Q: What surface does this minibinder cover on its target, a CT398-like coiled coil hairpin domain-containing protein from unclassified Chloroflexota?

Target: MSRASSLYRLQELDLANDRAHARLAEIDRLLRGSAAVSAARVADEKARADLQRGRASVKEAELSAAGQRAKLETAERSLYGGSVRNPKELQDLQADVESLKRHLAVLEDRALETMLALEELEGAGNRAAEALASAEAAQRTEHASLAGEREQLLARTNTLLAEREVALAGVAEKDLALYSRLRESMGGNALALLRDDSCGACGVGLSAAECQTVRNRPEPVRCHQCGRILYAG

Starting binder: MKYYAKVIIYKEGKIIRERKSEITESQYNMIKRFFERQAKKYKGKLKKSNSKSKFYKLLLKLLNADKIEGYLDKGDKLINIILFK

This is the structural model for those sequences.
């Protein structure tokens, strides 16, 4: 096994491990919460608060109408009770009763308006609760799937670690040092495959002599343009 | 004794909302008095109105679902409120 082929195997394992950990980090983020559930919960809380305010509005309007009705009843007792006998006072009292009746009708109409508005709020509350329940069910399904994938990826990272230890046994310390430096500076791709007499990473063309050196020399050969370790396959 | 109101809202001949709600006796009587006032005020005929609230227009059509049918000039929502015990 060439020195470059041993490093290429190490790179394959490290790239696979990088992808596994990136996905594990993403899974951990997704398991912490759901924007859909959070939005549905906020909407449900708002609908419930609106419903409570609607109930309070109905109660308030009903109390106002009841108070006005009590006033009307008192005025009617005075008008028809015989204690007021002066014709002008009776005429004024009858006008007062008429005014109280008209105001009572306004208050009762307003109370009916609040009752109809409450009906709409009850419908909206039911829809918000259903939307929240649906979002929570979807989250549970997604979290179960993510938890399964998480367990598979953790097992895979353990396998990759074991394979990496075996691969390291065939890698000289000098080669590992070069690989590690290049991996850090080049985003994980320290090696490039030789493709059609070109560097497979940066695309620079190589002479026939350069390609022959890569194929025949035991020590690592670097791309003159990008500095990656070239590997013939 | 329990009291109920059933609200049916129509648009373009289709039911867009239908709901039965239990109501208090006080609420039942208040709604009944409202319908009686509307029946007296608009005896047998509804006026065209650009100035009346949509709420009153809808309620005039529902003064008593079994006996009085009101309608609005502009073809907006129709509300049908049925009271029963």
């Amino acid at each position: 096994m060439s020195r470059a082929s041993s490093l290429y195997r190490l790179q394959e394992l490290d790239l696979a491990n990088d992808r596994a950990h990136a996905r594990l980090a993403e899974i951990d983020r997704l398991l912490r919460g759901s924007a859909a559930v959070s939005a549905a919960r906020v909407a449900d809380e708002k609908a419930r608060a609106d419903l409570q305010r609607g109930r309070a509005s109905v109660k308030e309007a009903e109390l106002s109408a009841a108070g006005q009705r009590a006033k009307l009843e008192t005025a009617e007792r005075s008008l028809y009770g015989g204690s007021v006998r002066n014709p002008k006072e009776l005429q004024d009292l009858q006008a007062d009763v008429e005014s109280l009746k008209r105001h009572l009708a306004v208050l009762e109409d307003r109370a009916l308006e609040t009752m109809l508005a409450l009906e709409e709020l009850e419908g909206a509350g039911n829809r918000a609760a259903e939307a929240l329940a649906s979002a929570e069910a979807a989250q549970r399904t997604e979290h179960a799937s993510l938890a399964g994938e998480r367990e598979q990826l953790l097992a895979r990272t353990n396998t990759l670690l074991a394979e990496r230890e075996v691969a390291l046994a065939g890698v000289a310390e000098k080669d590992l040092a070069l690989y590690s430096r290049l991996r850090e500076s080049m985003g994980g791709n320290a090696l490039a495959l030789l493709r059609d007499d070109s560097c497979g990473a940066c695309g620079v063309g190589l002479s026939a002599a350069e390609c022959q050196t890569v194929r025949n020399r035991p020590e690592p050969v670097r791309c003159h343009q990008c500095g990656r370790i070239l590997y013939a396959g | 004794m329990k009291y109920y109101a059933k609200v049916i809202i129509y648009k373009e001949g289709k039911i867009i909302r239908e709901r039965k709600s239990e109501i208090t006796e006080s609420q039942y009587n208040m709604i009944k008095r409202f319908f009686e006032r509307q029946a007296k005020k608009y005896k047998g005929k509804l006026k065209k109105s650009n100035s009346k609230s949509k709420f009153y227009k809808l309620l005039l059509k529902l003064l008593n679902a079994d006996k009085i049918e009101g309608y609005l000039d502009k073809g907006d929502k129709l509300i049908n409120i049925i009271l029963f015990k």

A: It covers a helical face where the target's nonpolar Ala111, Leu112, Met115 and Leu116 lie between acidic patches, Glu108 and Asp109 at one end and Glu119 and Glu120 at the other. The binder's first helix meets the first patch, and its second strand meets the other. All structures and binding outcomes here are computed predictions, not measurements.

Q: Tell me what changing the binder with Met30Arg and Arg37Tyr does to affinity.

A: It lowers predicted affinity, so the start remains the working design. In the first helix, Met30 rests against the target's Glu108 and Ala111, while Arg37 forms salt bridges with its Glu108 and Asp109. Tyrosine cannot supply that charge pairing, but the mutant has no reliable placement, so its contacts are unknown.

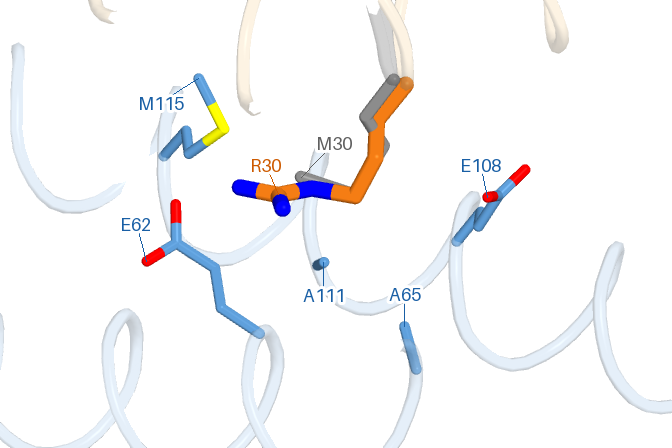
Met30Arg is overlaid on the earlier pose, with the old side chain gray, the new one orange, and target residues including Glu108, Ala111 and Met115 blue. Throughout, dashed lines are the polar contacts of just the one model drawn; the text goes by what most predictions agree on, which may be fewer bonds.

Q: Does Ile31Glu with Tyr56Phe strengthen or weaken the complex?

A: It weakens the modelled complex. Ile31, in the first helix, lies against the target's Met115, while Tyr56, in the third strand, makes no lasting contact. A carboxylate may be a poor partner for methionine, though how this mutant sits is uncertain.

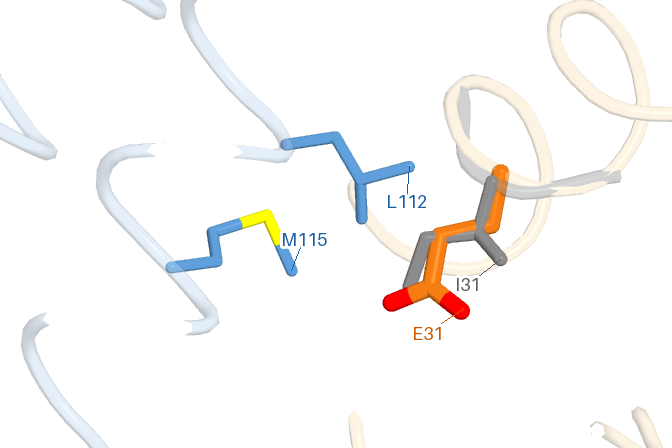
Ile31Glu is superimposed on the earlier pose beside the target's Leu112 and Met115.

Q: Would Met30Leu with Phe34Trp likely compromise the binder's hold?

A: Unlikely; the predicted hold tightens greatly, and this becomes the working design. Leu30 keeps the target's Glu108 and Ala111 and adds Met115, while Trp34, a helical turn away, covers its Asp109 and Leu112 as phenylalanine does. The binder shifts: its Val7 reaches target Glu119, its Arg17 loses the bridge to target Glu120, and its Phe55 leaves target Leu112 and Glu113. Better nonpolar fit may contribute, but neither change can take sole credit.

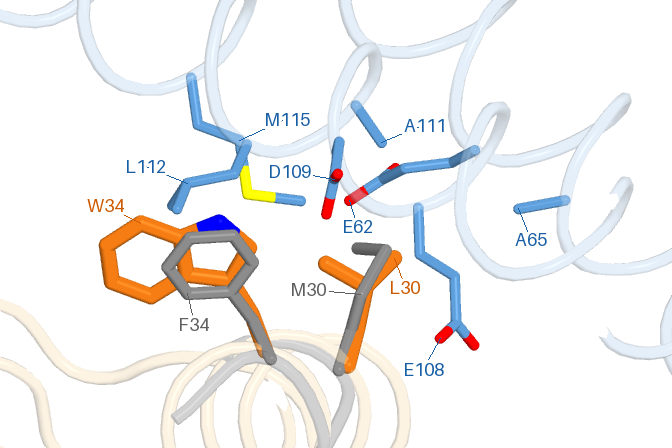
Met30Leu and Phe34Trp appear with the target's Glu108, Asp109, Ala111, Leu112 and Met115.

Q: Could Leu30Thr with Arg33Thr give a tighter hold?

A: No, a much looser one is predicted. Thr30 still meets the target's Glu108 and Met115 but loses Ala111. In the same helix, Thr33 touches target Glu108 without arginine's salt bridge. Removing the like charge near the target's Arg69 apparently does not repay the lost reach and charge pairing.

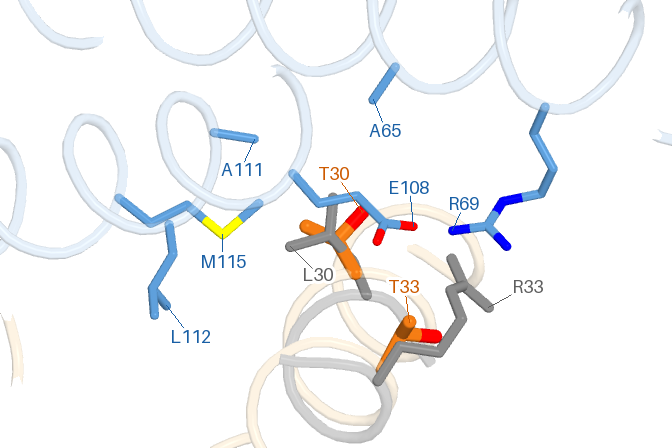
Leu30Thr and Arg33Thr are shown near the target's Arg69, Glu108, Ala111 and Met115.

Q: For the Val7Arg and Lys77Arg mutant, which way does binding move?

A: Downward, by prediction. In the first strand, Val7 simply touches the target's Glu119, whereas Arg7 bridges to it and hydrogen-bonds to the backbone of target Leu116. Loop residue 77 goes from grazing target Glu120 to pairing with it. However, the binder's Arg17 and Arg19 lose their bridges to Glu119, suggesting that the new charge displaces existing partners.

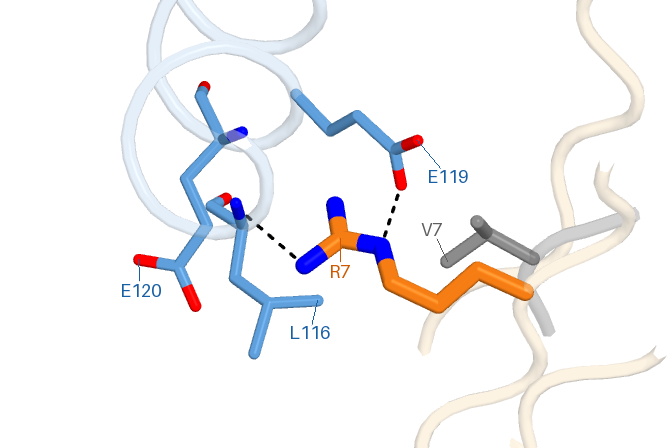
Val7Arg is drawn with the target's Leu116, Glu119 and Glu120.

Q: What's the binding verdict on Trp34His with Ser49Val?

A: Unfavorable: weaker predicted binding. His34 keeps the target's Leu112 and trades packing against Asp109 for a hydrogen bond. Loop position 49 has no stable contact either way. As the binder moves, it gains some contacts, but target Glu119 loses its Val7 packing and Arg17 bridge. A smaller, more polar ring may cover this spot less well.

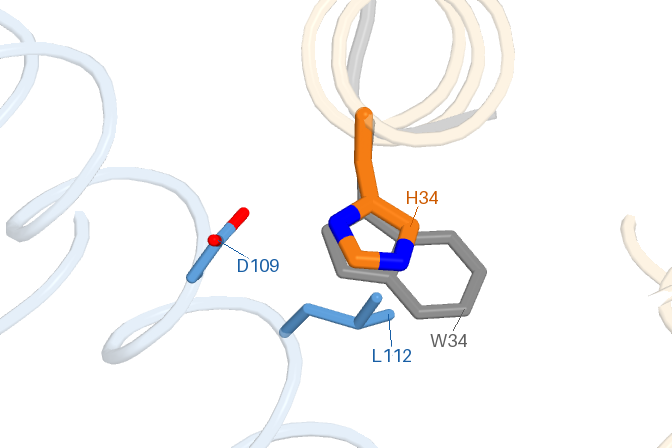
Trp34His faces the target's Asp109 and Leu112.

Q: Tell me what Val7Phe with Ile31Tyr does to affinity.

A: It lowers computed affinity sharply. Val7 and Ile31 sit against the target's Glu119 and Met115, respectively. Aromatic rings may be too bulky for one or both sites, but there is no dependable structure of this complex to confirm that.

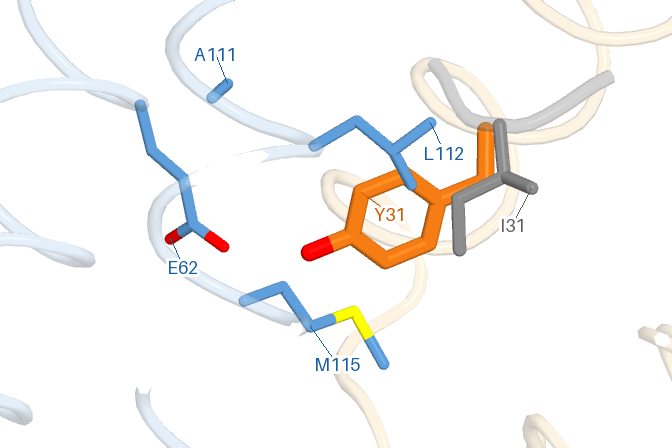
Ile31Tyr is shown among the target's Glu62, Ala111, Leu112 and Met115.

Q: Does Trp34Phe with Lys57Tyr strengthen or weaken the complex?

A: It strengthens it in the prediction, and both changes enter the working design. The restored Phe34 lies against the target's Asp109 and Leu112, just as tryptophan does. Position 57, in the third strand, has no persistent target contact before or after. The contacts don't explain the gain, though tryptophan is evidently dispensable.

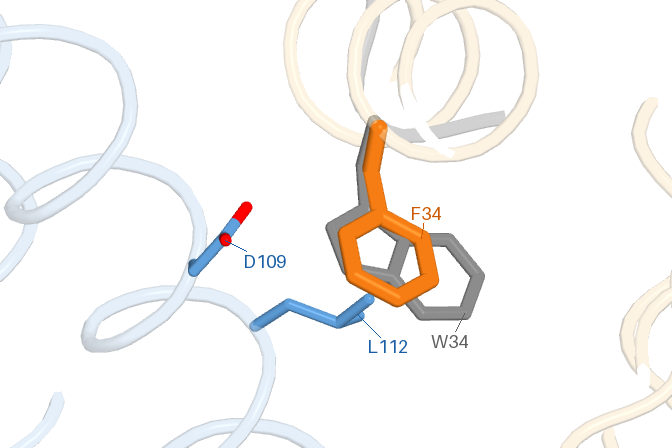
Trp34Phe appears beside the target's Asp109 and Leu112.

Q: Would Arg37Phe with Lys74Asn likely compromise the hold?

A: Yes, severely, the prediction says. Phe37 still touches the target's Ala105 but gives up the salt bridges to Glu108 and Asp109. Loop residue 74 loses a faint contact with target Glu113. The binder also shifts, and its Arg17 loses the working design's contacts with target Glu122 and Gly123. An uncharged ring probably suits the acidic patch poorly.

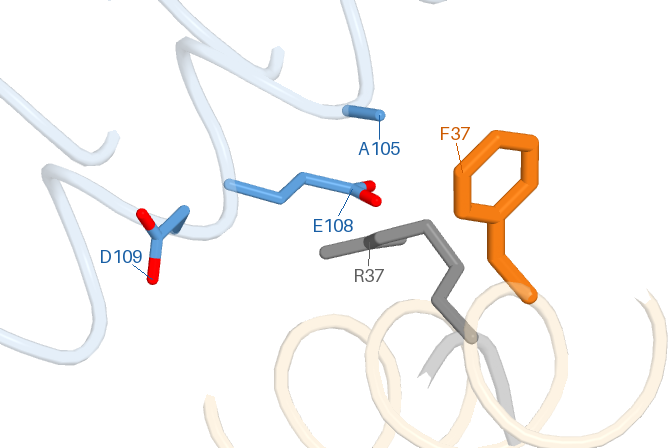
Arg37Phe is drawn with the target's Ala105, Glu108 and Asp109.

Q: Could Ala5Lys with Lys74Tyr give a tighter hold?

A: Yes, a tighter hold is expected, and the working design takes both. In the first strand, Ala5 has no regular target contact, whereas the longer, positive Lys5 lies along the target's Glu119 and forms a salt bridge. Tyr74 brushes target Leu116 instead of Glu113, and the binder's Ile31 regains contact with target Met115. The new bridge is a plausible cause, although its effect isn't isolated.

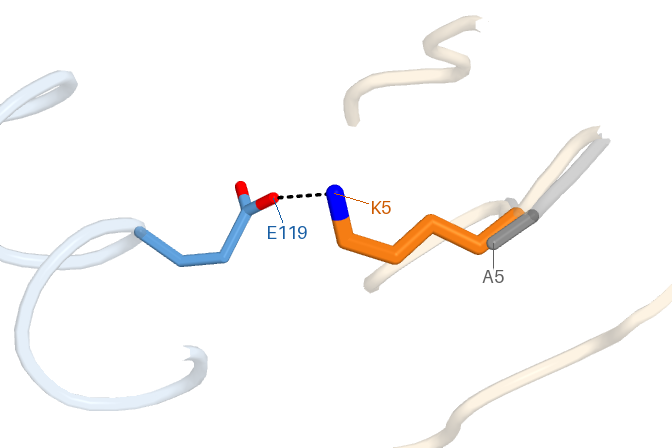
Ala5Lys is shown with the target's Glu119.

Q: For Arg37Leu with Ile79Trp, what is the direction of any change in binding?

A: Steeply downward, as modelled. Leucine cannot reproduce Arg37's bridges to the target's Glu108 and Asp109, and tryptophan may crowd the place where Ile79, in the fifth strand, meets target Leu116. Both ideas are inferences, since the mutant cannot be positioned with confidence.

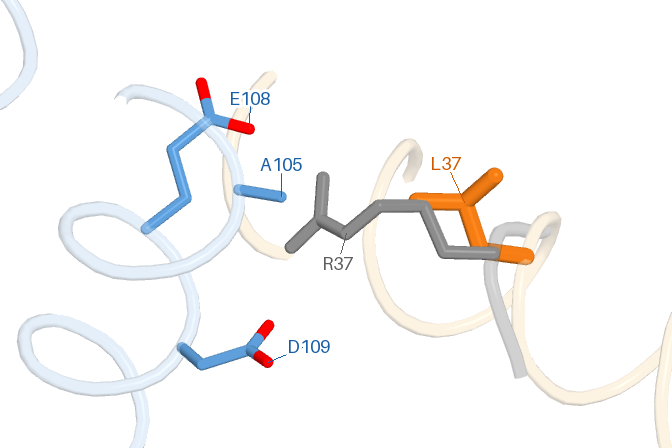
Arg37Leu is overlaid on the earlier pose near the target's Ala105, Glu108 and Asp109.

Q: What's the verdict on Leu30Asp with Phe55His?

A: Unfavorable: far weaker predicted binding. In the working design, Leu30 nestles against the target's Glu108, Ala111 and Leu112. Asp30 exchanges that packing for a bridge to target Arg69 and brings a negative charge close to Glu108. Loop position 55 has no firm contact in either design, so lost packing and repulsion at position 30 seem the likelier causes.

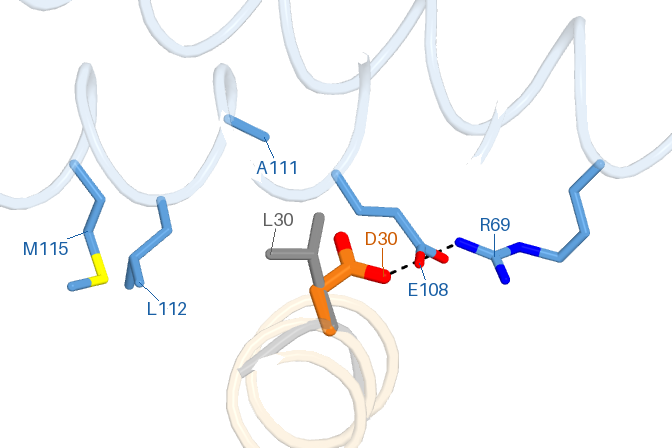
Leu30Asp sits among the target's Arg69, Glu108, Ala111, Leu112 and Met115.

Q: Tell me what Arg19Tyr with Ile81Val does to affinity.

A: It lowers predicted affinity greatly. In the second strand, Arg19 pairs with the target's Glu122, whereas Tyr19 leans on Glu119, and the binder's neighboring Arg17 loses its bridge to that residue. In the fifth strand, the shorter Val81 only skims target Leu116, which isoleucine packs against. Both charge pairing and nonpolar coverage appear to suffer.

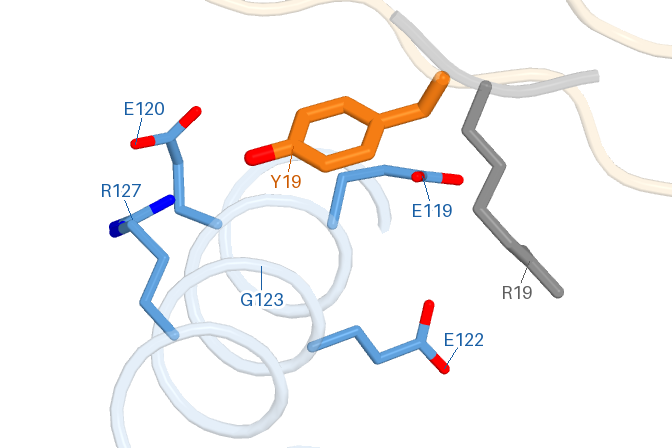
Arg19Tyr appears with target residues including Glu119, Glu120 and Glu122.

Q: Does Val7Asn with Arg17Asn strengthen or weaken the complex?

A: It is predicted to weaken it. Asn7 preserves valine's contact with the target's Glu119. Arg17, in the second strand, bridges to target Glu119 and Glu122, hydrogen-bonds to the Glu119 backbone and rests on Gly123, while Asn17 hardly reaches Glu119. The missing length and charge probably matter.

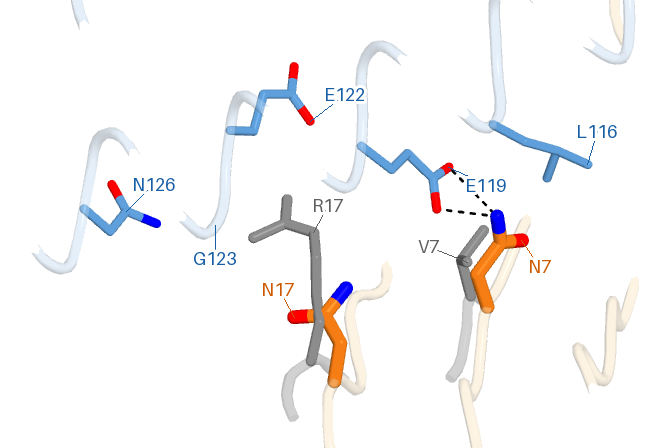
Arg17Asn and Val7Asn are shown near the target's Leu116, Glu119, Glu122 and Gly123.

Q: Would Lys5Val with Arg19Leu likely compromise the hold?

A: Yes, the expected hold is much weaker. Val5 loses lysine's packing and bridge with the target's Glu119. Leu19 touches that residue but forfeits arginine's bridge to target Glu122, which the binder's Arg17 also abandons for target Glu120. Nonpolar replacements seem to leave this acidic cluster short of positive partners.

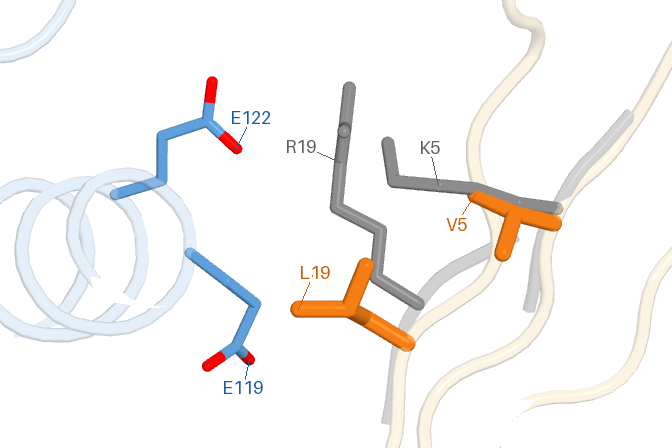
Arg19Leu and Lys5Val are drawn with the target's Glu119 and Glu122.

Q: Could Arg37Lys with Ile81Met give a tighter hold?

A: No, the computed hold is far looser. Lys37 keeps the bridge to the target's Asp109 but loses Glu108 and Ala105. Met81 only grazes target Leu112 and Leu116, giving up isoleucine's packing on the latter. Arginine's broad charged group may span neighboring acids better than lysine can, though either change could account for the decline.

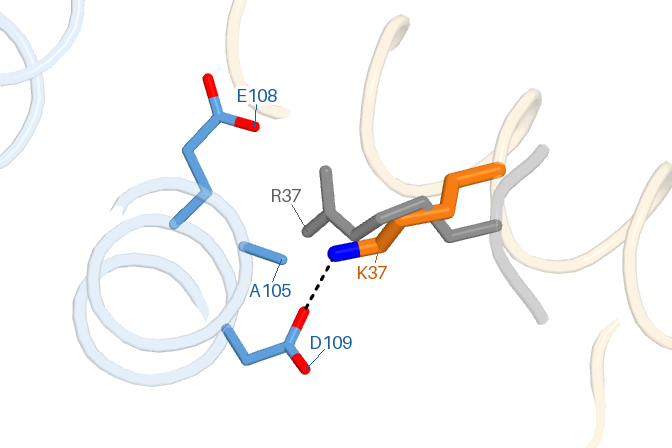
Arg37Lys appears beside the target's Ala105, Glu108 and Asp109.

Q: For the Ile16Leu and Leu30Lys mutant, which way does binding go?

A: Far downward, in the prediction. Ile16, in the second strand, has only a glancing contact with the target's Arg127, while Leu30 fits against its Glu108, Ala111 and Leu112. No trustworthy arrangement emerges for the mutant, but a charged side chain plausibly fits that partly nonpolar site badly, consistent with the arginine and aspartate mutants.

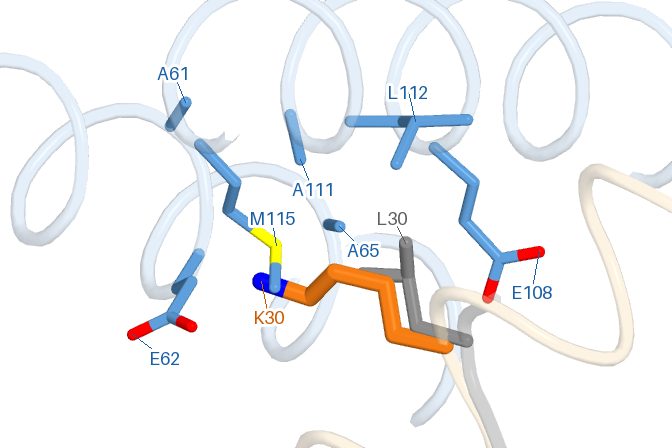
Leu30Lys is superimposed on the earlier pose near the target's Glu62, Glu108, Ala111, Leu112 and Met115.

Q: Which design comes out best overall?

A: The working design carrying Ala5Lys, Met30Leu, Lys57Tyr and Lys74Tyr, with position 34 back at phenylalanine. It is predicted to bind far better than the start, and its interface is modelled with confidence.

Final binder: MKYYKKVIIYKEGKIIRERKSEITESQYNLIKRFFERQAKKYKGKLKKSNSKSKFYYLLLKLLNADKIEGYLDYGDKLINIILFK

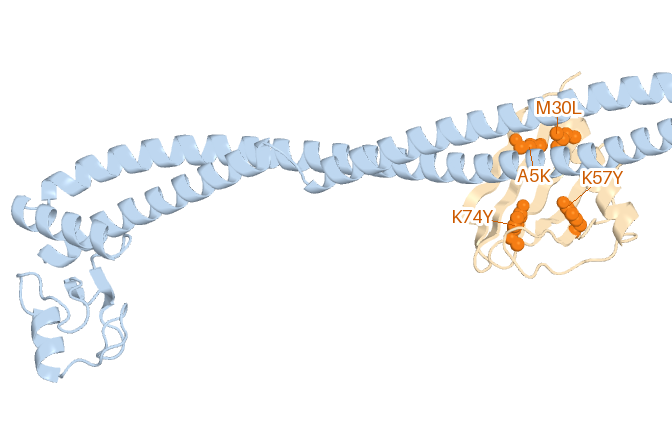
The whole final complex shows the target in pale blue and the binder in pale orange, with side chains that differ from the start as orange spheres.

Q: What does this target want from a binder?

A: The predictions favor a nonpolar center flanked by long, positive side chains. In the center, the binder's Leu30, Ile31 and aromatic Phe34 cover the target's Ala111, Leu112 and Met115, while its Ile79 and Ile81 meet target Leu116. Alongside, the binder's Gln27 hydrogen-bonds to target Glu62. At one end, the binder's Arg33 and Arg37 engage the target's Glu108 and Asp109 patch. At the other, its Lys5, Arg17, Arg19 and Lys77 serve the target's Glu119, Glu120 and Glu122.

Because the changes come in pairs, lessons about single positions remain inferences. Still, the predictions disfavor polar or charged residues at binder positions 30 and 31, histidine at 34, bulky replacements at 7 and 79, and looser packing at 81. They favor keeping the arginines that already pair with the target, notably Arg37, and adding positive charge only where it leaves existing salt bridges intact.